# A nanobody against a Cyclophyllidea dynein light chain

The target is dynein light chain from Cyclophyllidea.

Target sequence: MSLQKLKIDCEEGLLDTAIEAARKALSQSDSNRSRASYVRRVMDEKYGQAWCCVVGRDFGSELPYLPNHFAFFTVDNVSFLVCKSSENVIT

Starting nanobody, numbered sequentially along the chain: QVQLQESGGGLVQAGGSLRLSCAVSGITVSSFNTYWYRQAPGKQRELVAIIFKDGATMYADSAKGRFTISRDNTKNTVYLQMDNLKPEDTAVYYCNARRGGDSYWGQGTQVTVSS

Modelled complex:
Amino acid sequence: MSLQKLKIDCEEGLLDTAIEAARKALSQSDSNRSRASYVRRVMDEKYGQAWCCVVGRDFGSELPYLPNHFAFFTVDNVSFLVCKSSENVIT
Amino acid sequence: QVQLQESGGGLVQAGGSLRLSCAVSGITVSSFNTYWYRQAPGKQRELVAIIFKDGATMYADSAKGRFTISRDNTKNTVYLQMDNLKPEDTAVYYCNARRGGDSYWGQGTQVTVSS
């Protein structure tokens, strides 16, 4: 598998988790929606809600995110944008 | 005490090969994800290769097809086989073992590729 980092604003341990989740998502499904859902759940479980994940090959994005909680990278021509937009859920 | 010790660097002509070793003590290397990084003078440290706990591997684009990361669990050692070396591969190479919040670094080994 080949990795390209496009924009990283996170600690290395968080990036490692995101990359590992992306690798597993690619092996489990051909659906980008399912891949995004898997990665999001992994990040929510390990680092607390609320994470976002976008998976695709050709997209533009503009997302607010919490500092030090953003990873945008490509694994074998599939791009993963992973970020945390809020520390809290609405009660 | 956790220690990572890189070895196997040196001077090699372009097109040549080197095998780096990261000998690990104080932890079981197969319980960690292990990384090879490199840093050339005046440049930021960059990822070269990963071997995950489950044995899967991943490479930076610059390394894919030329470098191979592997692990020997009986020797508690991680390797980087580097083939078809280019002058651009000249750097200090570091191994790093990470698991959750734990991160351990070696001191590095110099690789110099002459034209």

All structures and outcomes here come from computer prediction, and none is measured in the laboratory.

## The helical face around target D16 and R23

Step 1 combines Y35→R in the nanobody's CDR1 with D54→N in CDR2, and the modelled interaction gets much weaker. In the starting design, Y35 lies against target D16 and hydrogen-bonds to it, while D54 forms a salt bridge with target R23. Asparagine lacks the charge for that bridge. The variant has no reliable placement on the target, so its contacts are unknown.

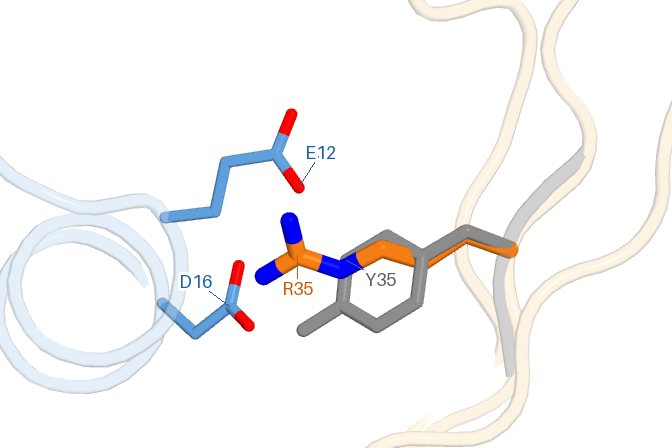
Y35→R overlaid on the earlier pose near target E12 and D16, with the old side chain gray, the new one orange and target residues blue. Throughout, dashed lines are the polar contacts of just the one model drawn; the description keeps to bonds found in a majority of the models.

Step 2 makes N33→R in CDR1 and D102→L in CDR3, leaving predicted binding essentially unchanged. N33 only grazes target E20, whereas the longer, positive arginine forms a salt bridge with it. Position 102 has no lasting contact either way. The new bridge brings this pair no net gain, and the starting design remains the running best.

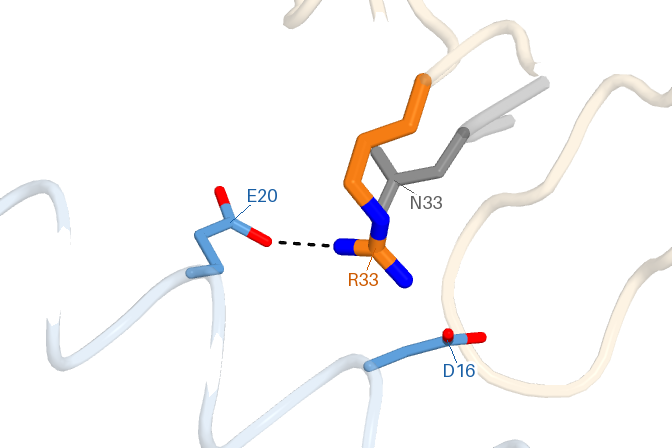
N33→R beside target D16 and E20.

In step 3, Y35→N with D54→R is predicted to diminish binding sharply. No dependable pose emerges. Asparagine is probably too short to reproduce the tyrosine's contact with target D16, and arginine at 54 would face target R23 with a like charge.

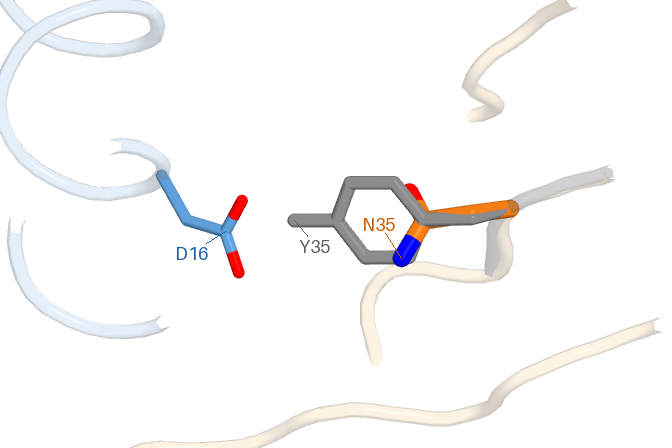
Y35→N overlaid on the earlier pose, with target D16.

Step 4 pairs Y35→R with Y59→L in CDR2, and the modelled interaction weakens, leaving the pose uncertain. Y59 hydrogen-bonds to target strand residues M1 and L3, backbone to backbone. Leucine retains those backbone groups, so any harm from it would be indirect; the loss of Y35's contact with target D16 may also matter.

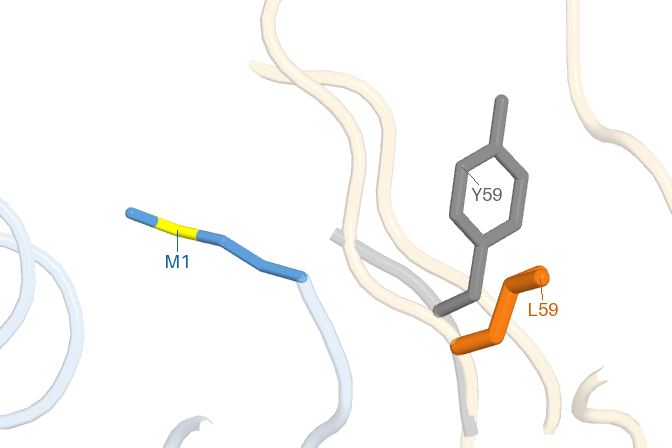
Y59→L near target M1.

With T57→F in CDR2 and R98→E in CDR3, step 5 gives a far weaker modelled interaction. T57 only brushes target M1, but R98 rests against target E12 and forms salt bridges with both E12 and D16. Glutamate would turn that attraction into repulsion, a plausible reason why no convincing complex appears.

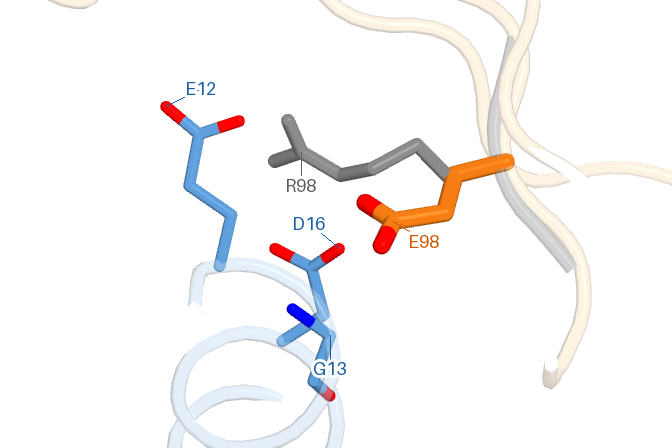
R98→E overlaid on the earlier pose, with target E12, G13 and D16.

Step 6 introduces N33→E and D54→S, and predicted binding falls steeply. The pose is unresolved. Judging from the starting structure, E33 would bring negative charge toward target E20, while serine would give up the salt bridge to target R23.

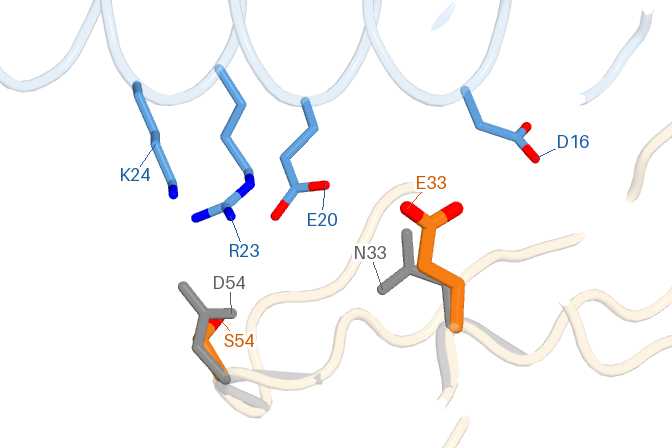
N33→E and D54→S overlaid on the earlier pose, with target D16, E20, R23 and K24.

The substitutions of step 7, N33→G and Y35→S, are predicted to diminish binding greatly. Both shrink CDR1 side chains that face the target's acidic helix. With little left in this loop to reach target D16 or E20, the nanobody may lose an anchor, and its placement becomes uncertain.

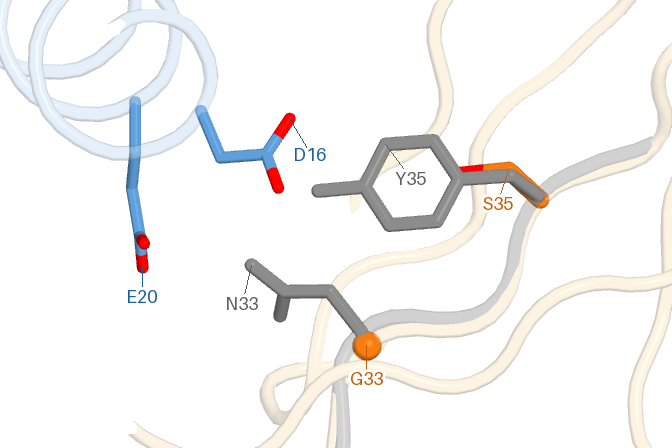
Y35→S and N33→G overlaid on the earlier pose, with target D16 and E20.

Step 8 brings together Y35→N, F52→K and D54→E, and the modelled interaction gets far weaker, with no settled pose. The ring of F52, in CDR2, lies against target E20 and R23, and a flexible lysine cannot supply the same flat surface. Glutamate preserves the charge at 54, but the other substitutions obscure whether its extra length is tolerated.

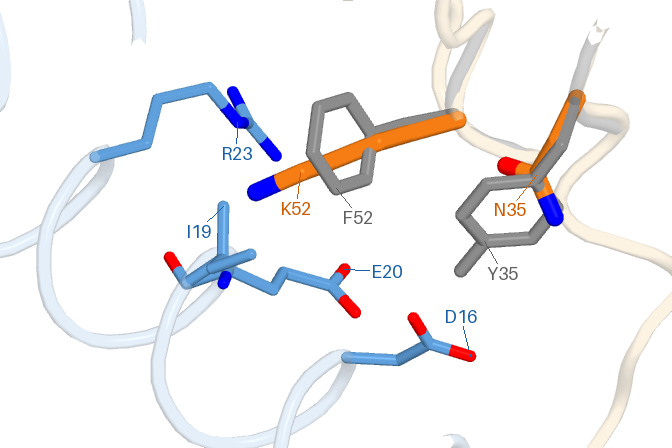
F52→K and Y35→N overlaid on the earlier pose, with target D16, I19, E20 and R23.

## Target D16, K46 and their neighbours

Step 9 combines N33→R with G100→D in CDR3 and is predicted to boost binding. Where N33 scarcely meets target E20, R33 lies against D16 and forms salt bridges with both acids. G100 has no persistent partner, but D100 pairs with target K46. Since N33→R brings no gain alongside D102→L in step 2, the K46 bridge is an attractive explanation, although G100→D is never tested alone. This variant becomes the running best.

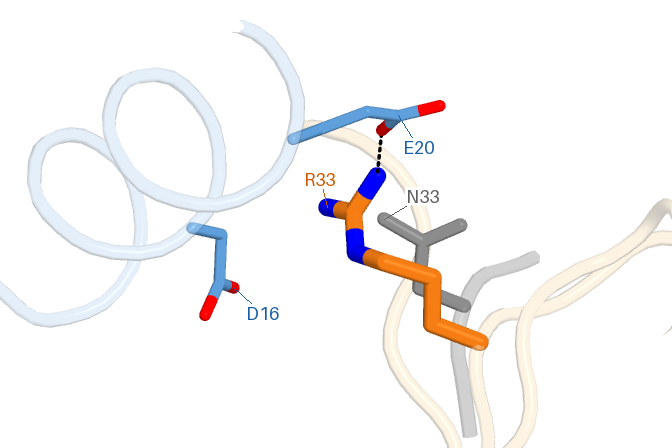
N33→R with target D16 and E20.

In step 10, F32→Y and Y35→D, both in CDR1, make the modelled interaction stronger. The contacts do not explain why. Position 32 stays clear of the target, D35 gives up the tyrosine's hydrogen bond to target D16, and R33 loses its bridge to E20 while keeping the one to D16. Tyrosine at 35 is therefore dispensable in this setting. Both substitutions join the running best.

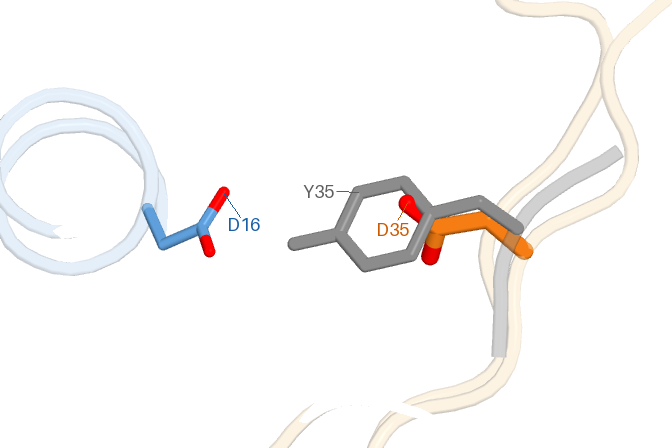
Y35→D near target D16.

Step 11 applies F52→D, M58→I and R98→H, and predicted binding drops heavily. In the running best, M58 of CDR2 nestles among target M1, L3, I19, R23 and V75, a largely nonpolar patch spanning strands and helix. Branched isoleucine may fit it poorly. Aspartate also removes the ring at 52, and mostly neutral histidine is a poor partner for target E12 and D16. No trustworthy pose is available to separate these effects.

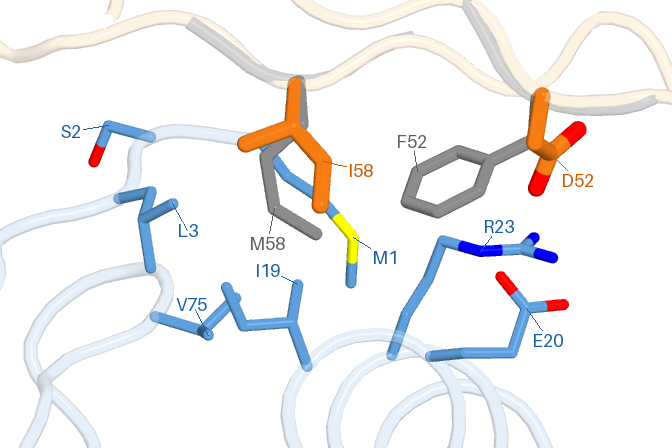
M58→I and F52→D overlaid on the earlier pose, with target M1, S2, L3, I19, E20, R23 and V75.

Step 12 restores two starting residues through Y32→F and R33→N, and the modelled interaction becomes much weaker. Y32 has no regular target contact, so losing R33's salt bridge to target D16 is the likelier cause of the now uncertain pose. With aspartate at 35, the arginine may be needed both to hold D16 and to offset the nearby negative charge.

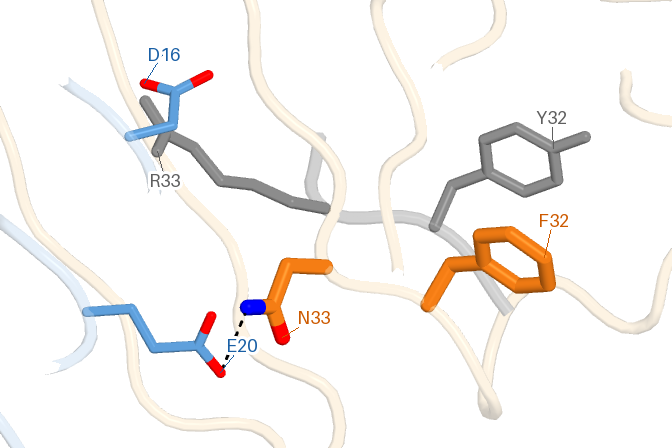
R33→N and Y32→F, with target D16 and E20.

## CDR2 across the strand and helix

M58→D and Y59→W, the substitutions of step 13, are predicted to diminish binding severely. No clear binding mode is found. Aspartate would put a charge against target L3, I19 and V75, where methionine offers a greasy chain. Tryptophan could in principle keep the backbone bonds to target M1 and L3, though its bulk might disturb them.

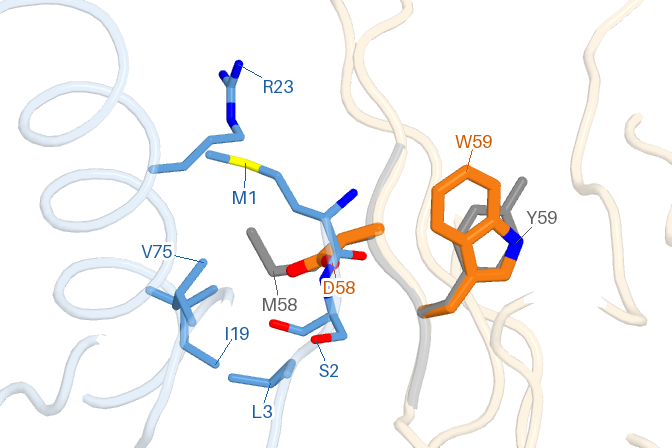
M58→D and Y59→W overlaid on the earlier pose, with target M1, S2, L3, I19, R23 and V75.

Step 14 makes F52→V, Y59→R and D100→N, with a large loss in predicted binding and no well-defined pose. Valine offers less surface to target E20 and R23, and asparagine cannot form the salt bridge to target K46. Arginine also changes the residue whose backbone pairs with the target strand. Any of these could contribute.

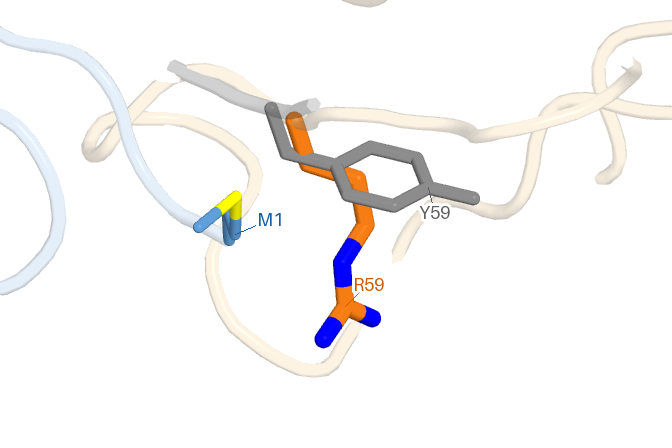
Y59→R overlaid on the earlier pose, with target M1.

After I50→Y, M58→N and R98→N in step 15, the modelled interaction is far weaker and the placement doubtful. I50, in CDR2, makes only glancing contact with target L3, and tyrosine may crowd that spot. The asparagines would forfeit M58's nonpolar packing and R98's bridges to target E12 and D16.

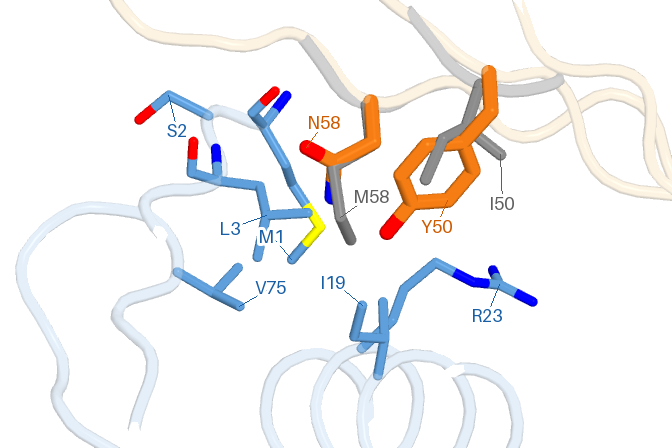
M58→N and I50→Y overlaid on the earlier pose, with target M1, S2, L3, I19, R23 and V75.

Step 16 combines I50→L, F52→L and D54→Y, which together are predicted to diminish binding markedly. The model cannot position this variant reliably. Both leucines preserve nonpolar character, but target R23 would lose two partners at once: the ring of F52 and the carboxylate of D54.

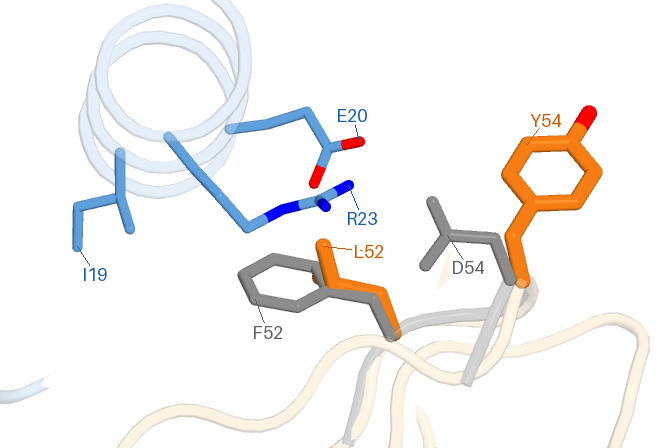
F52→L and D54→Y overlaid on the earlier pose, with target I19, E20 and R23.

Step 17 introduces K53→L and A56→G in CDR2, along with D102→L, and the modelled interaction gets stronger. Neither 53 nor 102 holds a target contact before or after, and G56 only skims target R23, against which A56 rests. The contacts thus leave the gain unexplained. Glycine might ease the CDR2 turn, but no substitution can be credited individually. All three enter the running best.

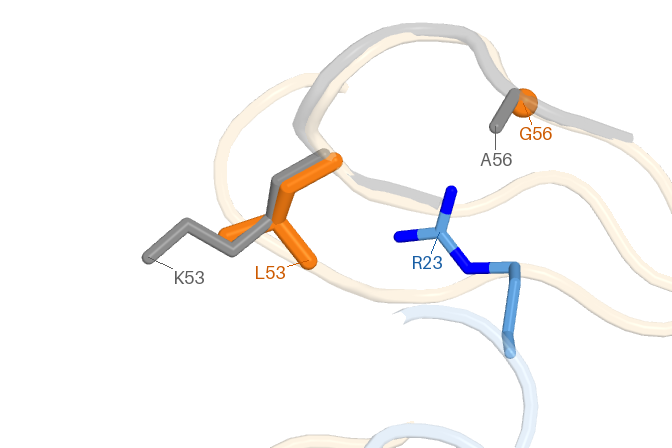
A56→G and K53→L, with target R23.

In step 18, F52→Y with Y59→D makes the modelled interaction much weaker, and no credible pose remains. Tyrosine keeps the ring that meets target E20 and R23 but adds a hydroxyl that may not fit. Aspartate at 59 might unsettle the backbone pairing with target M1 and L3. The running best is unchanged.

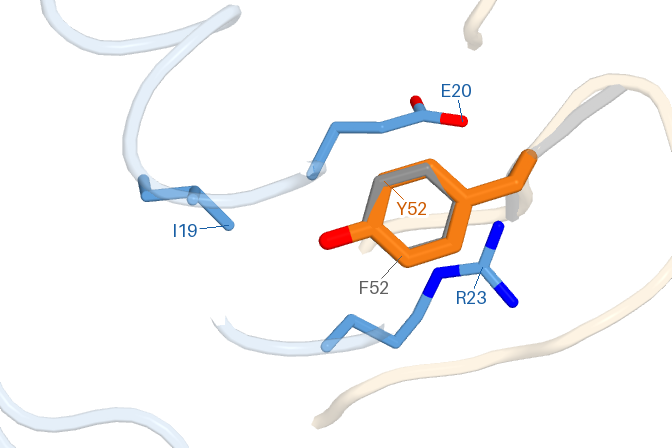
F52→Y overlaid on the earlier pose, with target I19, E20 and R23.

## The assembled interface

The best design overall comes from step 17 and carries F32→Y, N33→R, Y35→D, K53→L, A56→G, G100→D and D102→L. It has a confidently modelled interface and is predicted to bind far more strongly than the starting nanobody.

Final sequence: QVQLQESGGGLVQAGGSLRLSCAVSGITVSSYRTDWYRQAPGKQRELVAIIFLDGGTMYADSAKGRFTISRDNTKNTVYLQMDNLKPEDTAVYYCNARRDGLSYWGQGTQVTVSS

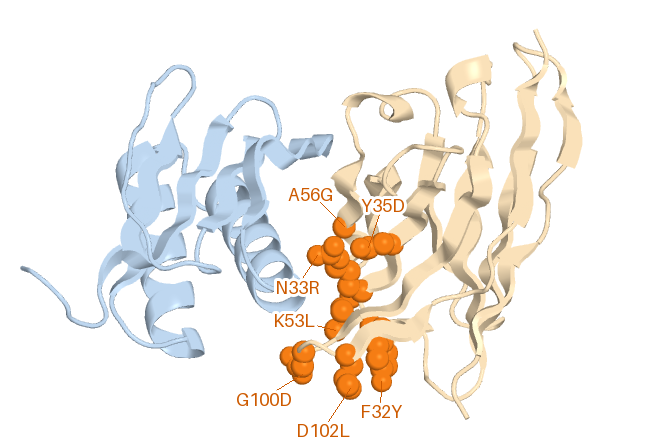
The whole final complex, with the target pale blue, the nanobody pale orange and the side chains that differ from the start as orange spheres.

The predictions favor matching the target's helical charges site by site: arginine at nanobody position 98 for target E12 and D16, arginine at 33 for D16, aspartate at 54 for R23 and aspartate at 100 for K46. They also favor phenylalanine at 52 against target E20 and R23, and a flexible, nonpolar methionine at 58 in the patch around target L3, I19 and V75. Y59 supplies backbone bonds to target M1 and L3. In the framework, L47 rests on target K5, D61 hydrogen-bonds to S2, and K64 touches S2 and bridges to D76, though these three positions are untested.

The predictions argue against negative charge at 33 or 98, losing the acid at 54, and polar residues at 58. Every variant altered at 52, 54, 58, 59 or 98 fares worse, but always with other substitutions present, so the case for each residue is circumstantial. There is more apparent freedom at 32, 53, 56 and 102, and aspartate is accommodated at 35 in designs where R33 holds target D16.